Q: The target is the C-terminal region of a transcriptional repressor from Flavobacteriaceae.

Target sequence: MVYPLYNDGNVYTILENTFLNSLKSFSLYEKKHGCPTNNLINEIGDHEKVYQRALKNIIEEWKTALIDLLERGKAENSIKKDISSTAVAVYLISSFEGIRGIRKLYDDDIVINDYLNGLSIYLKQLKH

Starting minibinder: MDELKEVIMRMAEIFASDNPKEEAQKLLDEIENDEDFSEDLTPIDIRVFEMIKDIVDSIDPDDDDNGFLLMQLFTLLIAFFEAREERRRQ

Predicted complex (target, then binder):
Amino acid sequence: MVYPLYNDGNVYTILENTFLNSLKSFSLYEKKHGCPTNNLINEIGDHEKVYQRALKNIIEEWKTALIDLLERGKAENSIKKDISSTAVAVYLISSFEGIRGIRKLYDDDIVINDYLNGLSIYLKQLKH
Amino acid sequence: MDELKEVIMRMAEIFASDNPKEEAQKLLDEIENDEDFSEDLTPIDIRVFEMIKDIVDSIDPDDDDNGFLLMQLFTLLIAFFEAREERRRQ
Repeated sequence: MVYPLYNDGNVYTILENTFLNSLKSFSLYEKKHGCPTNNLINEIGDHEKVYQRALKNIIEEWKTALIDLLERGKAENSIKKDISSTAVAVYLISSFEGIRGIRKLYDDDIVINDYLNGLSIYLKQLKH
Repeated sequence: MDELKEVIMRMAEIFASDNPKEEAQKLLDEIENDEDFSEDLTPIDIRVFEMIKDIVDSIDPDDDDNGFLLMQLFTLLIAFFEAREERRRQ
């Protein structure tokens, strides 16, 4: 997830492909077991500070990579300069973790495809 | 502390490996088969270790972009040993 975000190229292509490939890459595993990170966040929460710090670090790395990519898009005039990169990054992370949980209720990929269509619509709103 | 240092050295070897999934599986098997593995495990520790195993199972050996999965794996495994070390000192 984080490493592909540092690739060169078009910001929207990187965003869409990173999320698409992550969802496809885990589709068989996630259908059976769910999202490992999201499940642990919900269970641990306030109970164990060592694990809470570890999960926070994982999320912060992802958030930082998204912010950096969005700021690059602003510098390249491909993304609107008047949006909050932090707010968009948090929204993208939250929506991605949300669909990984919801997909557990379904045997097919229809809901994932609907999510990806919604993501495409959202990202188009960020265009300069 | 010695246990954590040894695991961190194995993590560095796994990260540099041509087959990080297989090497990570070997490490988890060694940890799980250790005589002291079951000692002082809480229900949360068990769930964390299950998640660590699921992360390793998620690695696609044909994908050369598995750095984020390895980082998640190592971060949680370090936390697993740190949590056990803190309890053993009390």

A: All structures and binding outcomes here are predictions based on a modeled interface, not measurements.

Q: How does the binder fare with D to F at position 45 and L to F at position 76?

A: It scores below the starting design, which remains the working design. Binder D45 hydrogen-bonds to target Y51, which phenylalanine cannot do, and binder L76 rests against target I58, where a ring may be too bulky. The mutant has no reliable pose to check either idea against.

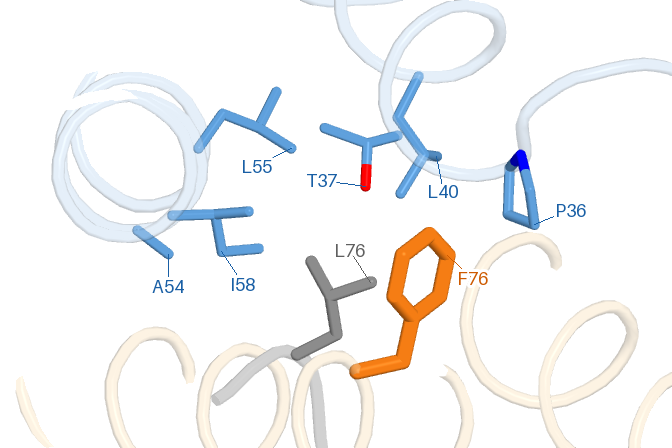
L to F at position 76 near target P36, L40 and I58, with the old side chain gray, the new one orange and target residues blue. Each close-up shows one of several predicted models, with close polar atoms joined by dashes; the description keeps to bonds found in a majority of the models.

Q: What about I to L at position 8 and F to D at position 68?

A: The score hardly moves, so neither is kept. Position 8, in the binder's first helix, makes no lasting target contact either way. In its fourth helix, D68 still touches target M1 and V2 and adds hydrogen bonds to their backbone, perhaps making up for the lost ring.

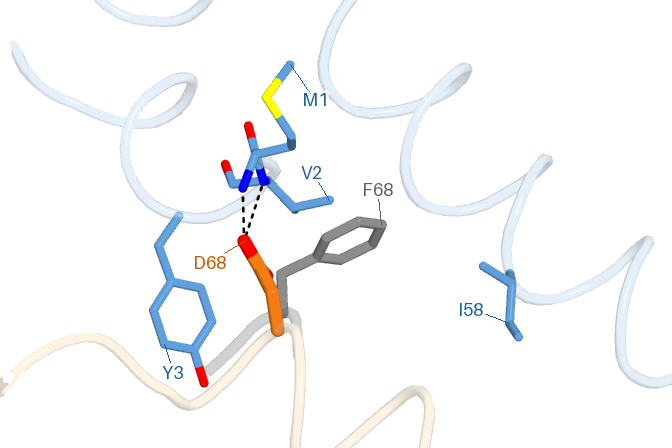
F to D at position 68, with target M1, V2 and Y3.

Q: And I to L at position 44 with L to V at position 76?

A: That pair scores below the working design. Binder I44, in the third helix, lies against target I44 and Y51, and binder L76 against target I58. Both substitutions stay hydrophobic, yet the placement becomes uncertain, hinting that shape matters at one or both sites.

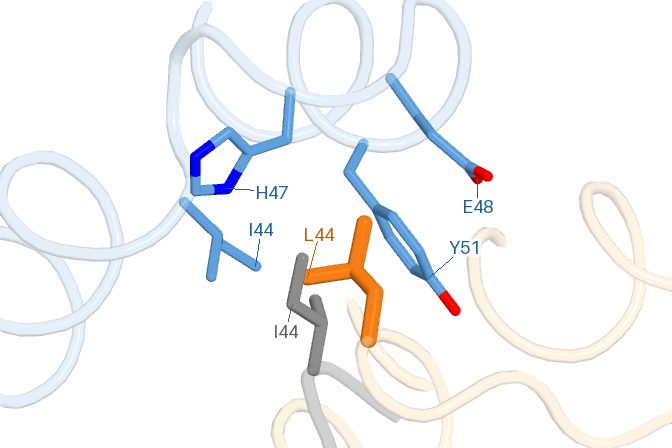
I to L at position 44, with target I44, E48 and Y51.

Q: What happens with R to Y at position 47 and V to Q at position 48?

A: The mutant falls below the working design, without a dependable pose. Tyrosine gives up the salt bridge from binder R47 to target E43, while glutamine brings a polar group to where binder V48 meets target L40 and Y51. Either could be costly.

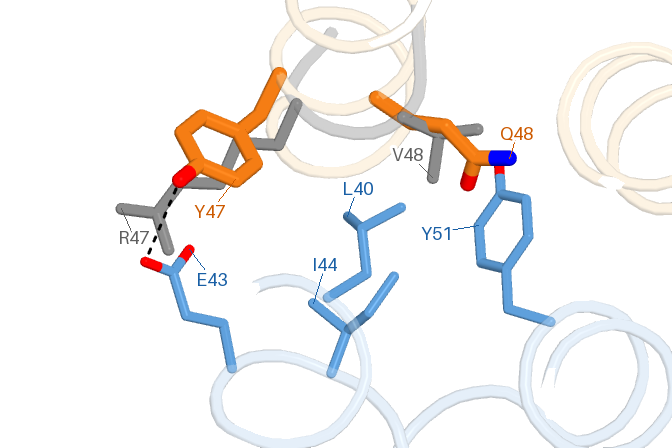
R to Y at position 47 and V to Q at position 48, with target L40, E43 and Y51.

Q: How about Q to M at position 72 and A to L at position 79?

A: They score level with the working design and are dropped. The binder shifts, and its residue 72 moves from target I58 to Y29 and P36. Binder L79 reaches target A54 and L55 as well as Y51, but binder T75 loses target A54, so gains and losses may cancel.

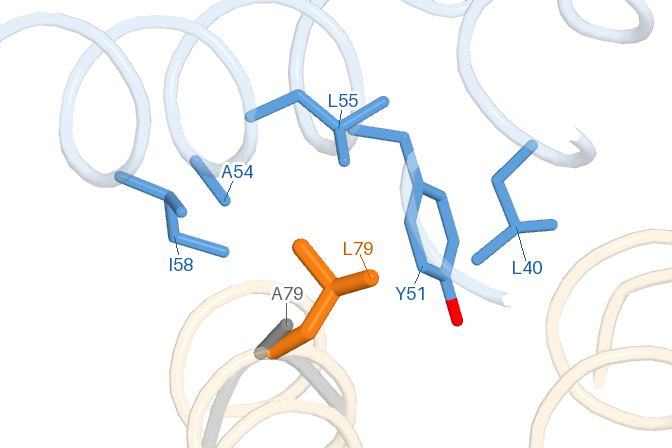
A to L at position 79 by target Y51, A54 and L55, with the old binder overlaid on the new pose.

Q: What of R to E at position 47 and V to I at position 48?

A: The score drops below the working design's, and the pose is unresolved. Glutamate would put a negative charge where binder R47 pairs with target E43, so repulsion is plausible. Isoleucine might also crowd target L40 and Y51.

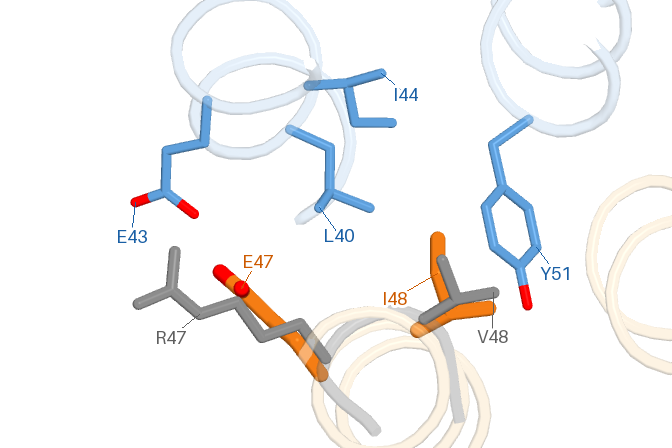
R to E at position 47 and V to I at position 48, with target L40, E43 and Y51.

Q: Suppose I to M at position 44 comes with Q to D at position 72.

A: This mutant scores above the working design and replaces it. The flexible binder M44 keeps target I44 and Y51 and adds E48. In a shifted pose, binder D72 leaves target I58, touches P36 and forms a salt bridge with R100, despite the like-charged E30 nearby. Binder I55 and S58 also gain target Y29. Neither substitution can be credited alone.

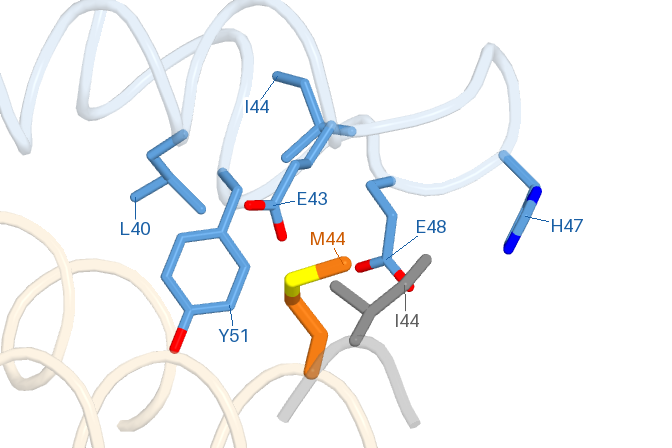
I to M at position 44, with target I44, E48 and Y51.

Q: What follows from D to L at position 45 and F to Y at position 68?

A: A score far below the working design's, with no trustworthy pose. Leucine cannot make binder D45's hydrogen bond to target Y51. Binder F68 now sits against target M1, S22 and F96, where an added hydroxyl may fit poorly.

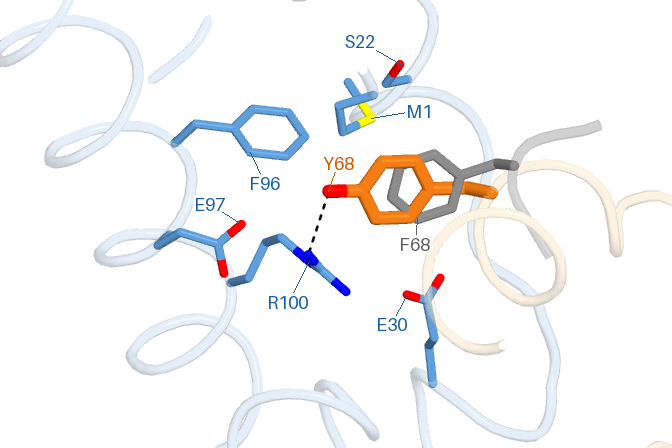
F to Y at position 68, with target M1, S22 and F96.

Q: And F to L at position 80 with E to D at position 86?

A: The score is essentially unchanged, and the working design stays. Binder residue 80 only grazes target Y51 in either form. The shorter acid at binder position 86 preserves both the contact with target V50 and the salt bridge to R53.

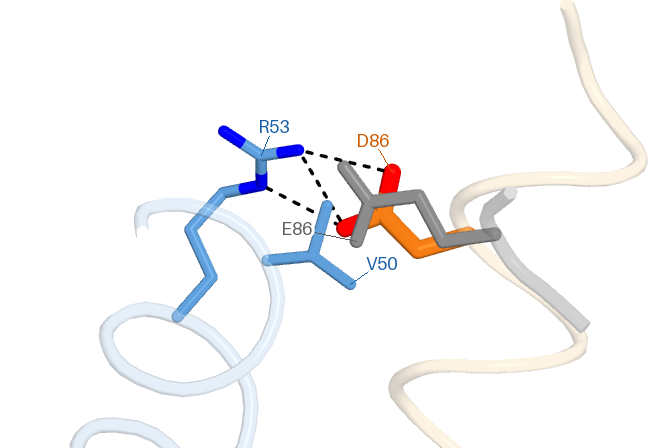
E to D at position 86, with target V50 and R53.

Q: How do F to G at position 68 and R to Y at position 87 do?

A: Together they score below the working design. Without a side chain, binder G68 loses target M1, S22 and F96 and just brushes S25 and F26; glycine may also loosen the helix. Binder Y87 makes less contact with target V50 than the arginine does.

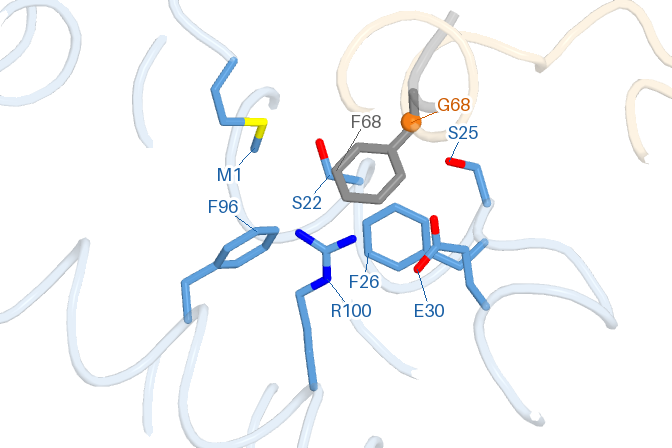
F to G at position 68, with target M1, S22, S25, F26 and F96.

Q: What about S to M at position 58 and D to N at position 72?

A: It is about a tie, so neither is adopted. The pose shifts, and the neutral binder N72 trades the salt bridge with target R100 for contact with I58. Binder M58 extends beyond target Y29 to E30 and P36, and binder D54 hydrogen-bonds to that tyrosine, which may compensate.

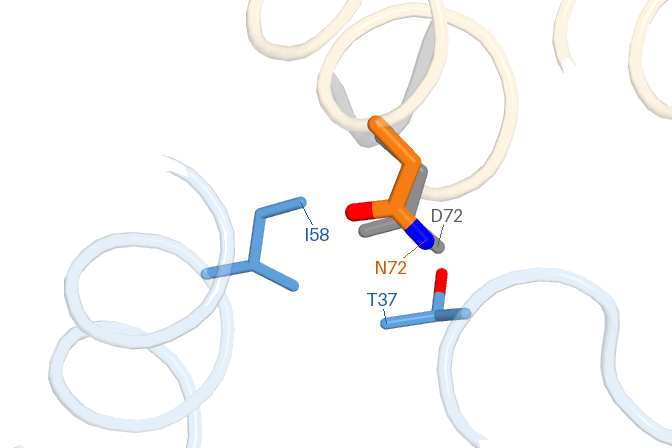
D to N at position 72 by target T37 and I58, with the old binder overlaid on the new pose.

Q: And D to I at position 72 with E to M at position 82?

A: These score below the working design. The binder shifts, and its I72 only skims target T37 and I58, with no salt bridge to R100. Binder M82, like the glutamate, scarcely reaches the target, so it seems to offer little in return.

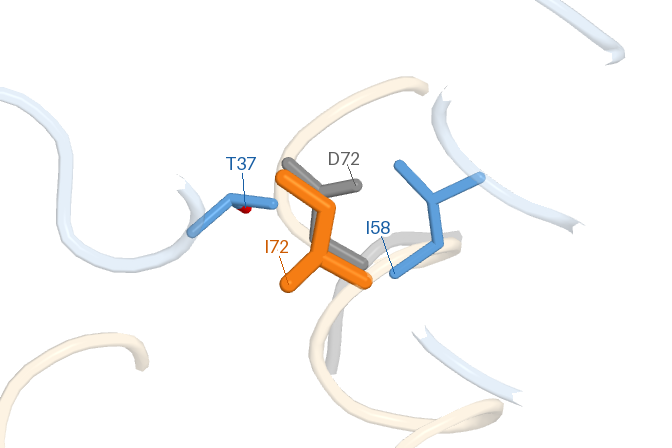
D to I at position 72 by target T37 and I58, with the old binder overlaid on the new pose.

Q: What comes of D to K at position 65 and L to A at position 76?

A: The mutant lands below the working design and cannot be placed with confidence. Binder D65, in a loop, has only a glancing contact with target S25. Binder L76 now leans on target P36, so alanine could leave a gap, though the charge reversal may matter too.

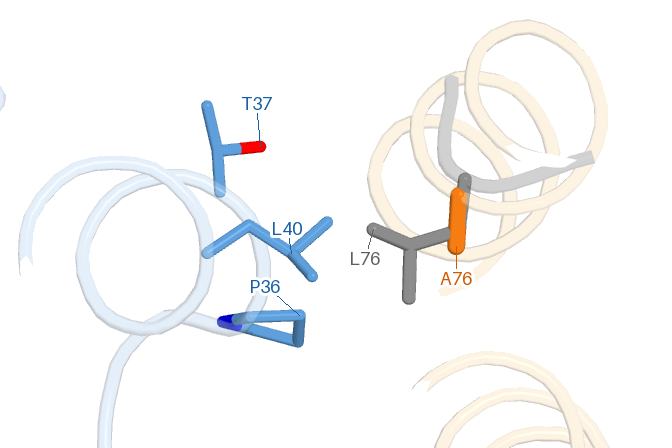
L to A at position 76, with target P36, T37 and L40.

Q: How about F to M at position 68 and E to L at position 86?

A: The pair scores above the working design and is carried forward. Binder M68 keeps target F96 and exchanges M1 and S22 for E30 and R100, perhaps because a flexible chain fits where a ring cannot. Binder L86 gives up the salt bridge but lies against target V50, R53 and A54.

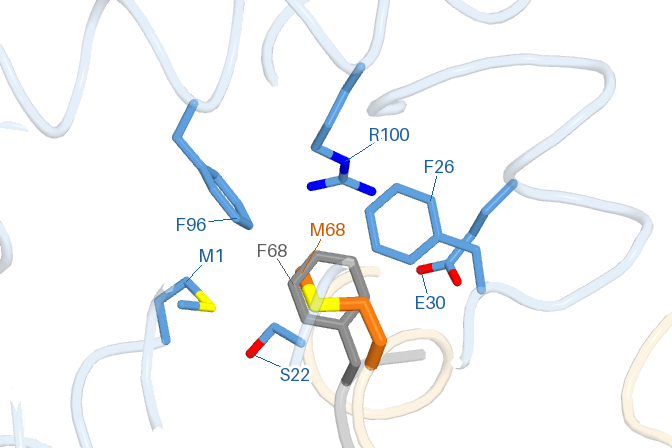
F to M at position 68, with target E30, F96 and R100.

Q: What do S to I at position 58 and D to F at position 72 give?

A: They score far below the working design. Binder I58 touches target Y29 as the serine does. Binder F72 meets target P36, T37 and I58 but cannot pair with R100, and in the shifted pose binder M68 loses target E30. The ring may push the helix out of place.

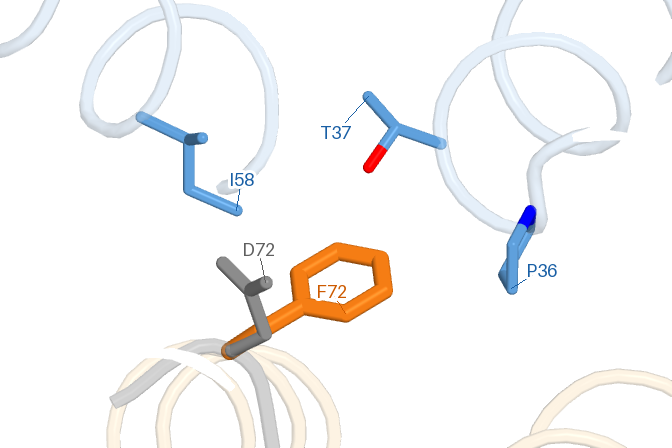
D to F at position 72 by target P36, T37 and I58, with the old binder overlaid on the new pose.

Q: And D to M at position 72 with A to M at position 79?

A: This one comes in below the working design. Binder M72 touches target F26, Y29, E30 and P36, and binder M79 settles against target Y51, A54, L55 and I58. That packing apparently fails to repay the lost salt bridge to target R100 and binder L69's lost backbone hydrogen bond with target E30.

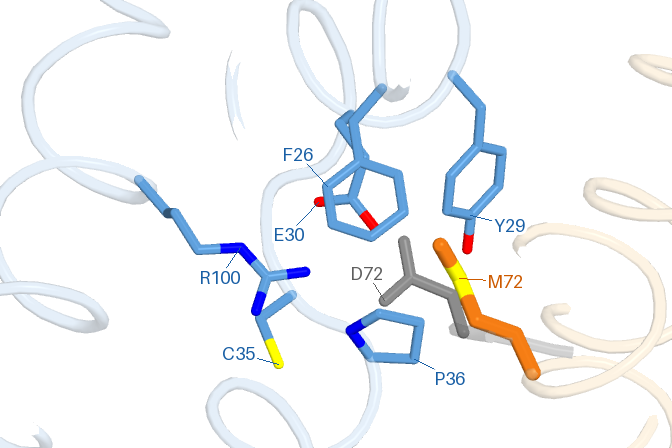
D to M at position 72, with target F26, Y29, E30, P36 and R100.

Q: What about M to D at position 68 and D to Q at position 72?

A: The score sinks far below the working design's, and no pose is convincing. Glutamine removes the charge paired with target R100, and aspartate replaces the methionine lying against target E30 and F96. Binder D68 is tolerated in the starting pose, but here it might face repulsion from target E30.

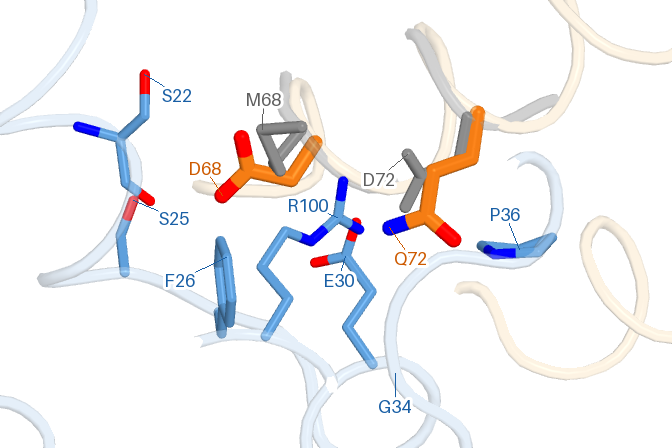
M to D at position 68 and D to Q at position 72 by target E30, P36 and R100, with the mutant overlaid on the earlier pose.

Q: How do D to S at position 65 and A to V at position 79 fare?

A: Far above the working design, so both are kept. Binder S65 only brushes target S25, to which the aspartate hydrogen-bonds in the working design. Binder V79 sits against target Y51, L55 and I58, which alanine hardly reaches. Filling that hydrophobic hollow compactly is a plausible reason, though the loop substitution may contribute.

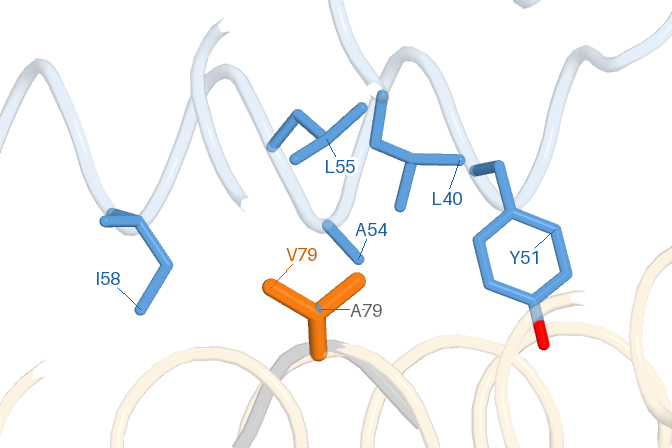
A to V at position 79, with target Y51, L55 and I58.

Q: And S to N at position 58 with L to E at position 86?

A: The score holds about steady, and neither is kept. Binder N58 stays against target Y29, while binder E86 keeps target V50 and restores the salt bridge to R53. This hints that the earlier gain owes more to binder M68 than to L86.

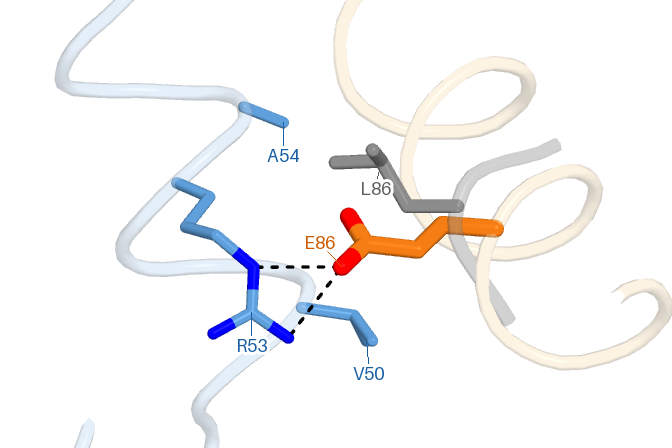
L to E at position 86, with target V50, R53 and A54.

Q: Which design is best overall?

A: The one with binder M44, S65, M68, D72, V79 and L86. It scores far above the start, with a confidently predicted interface.

Final sequence: MDELKEVIMRMAEIFASDNPKEEAQKLLDEIENDEDFSEDLTPMDIRVFEMIKDIVDSIDPDDDSNGMLLMDLFTLLIVFFEARELRRRQ

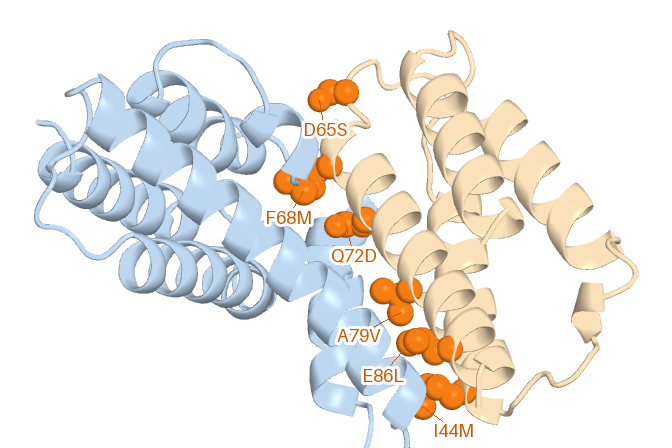
The final complex, with the target pale blue, the binder pale orange and side chains that differ from the start as orange spheres.

Q: What does this target want from a binder?

A: The predictions favor two helices bearing moderately sized hydrophobic side chains and a few polar anchors, though paired substitutions leave each preference tentative. On the binder's third helix, M44 and V48 cover target Y51, D45 hydrogen-bonds to it, R47 pairs with target E43, and I55 rests on target Y29 and P36.

On the binder's fourth helix, they favor methionine at 68 against target F96, aspartate at 72 facing target R100, leucine at 76 on target P36, and valine at 79 among target Y51, L55 and I58. Longer side chains at 79 bring no gain in the pairs tried, and binder position 86 accepts an acid or leucine.

Mutants that replace binder D45, R47 with V48, or L76 all lose a reliable pose. Glycine at 68 and hydrophobic replacements for D72 also look best avoided, even when they add contacts.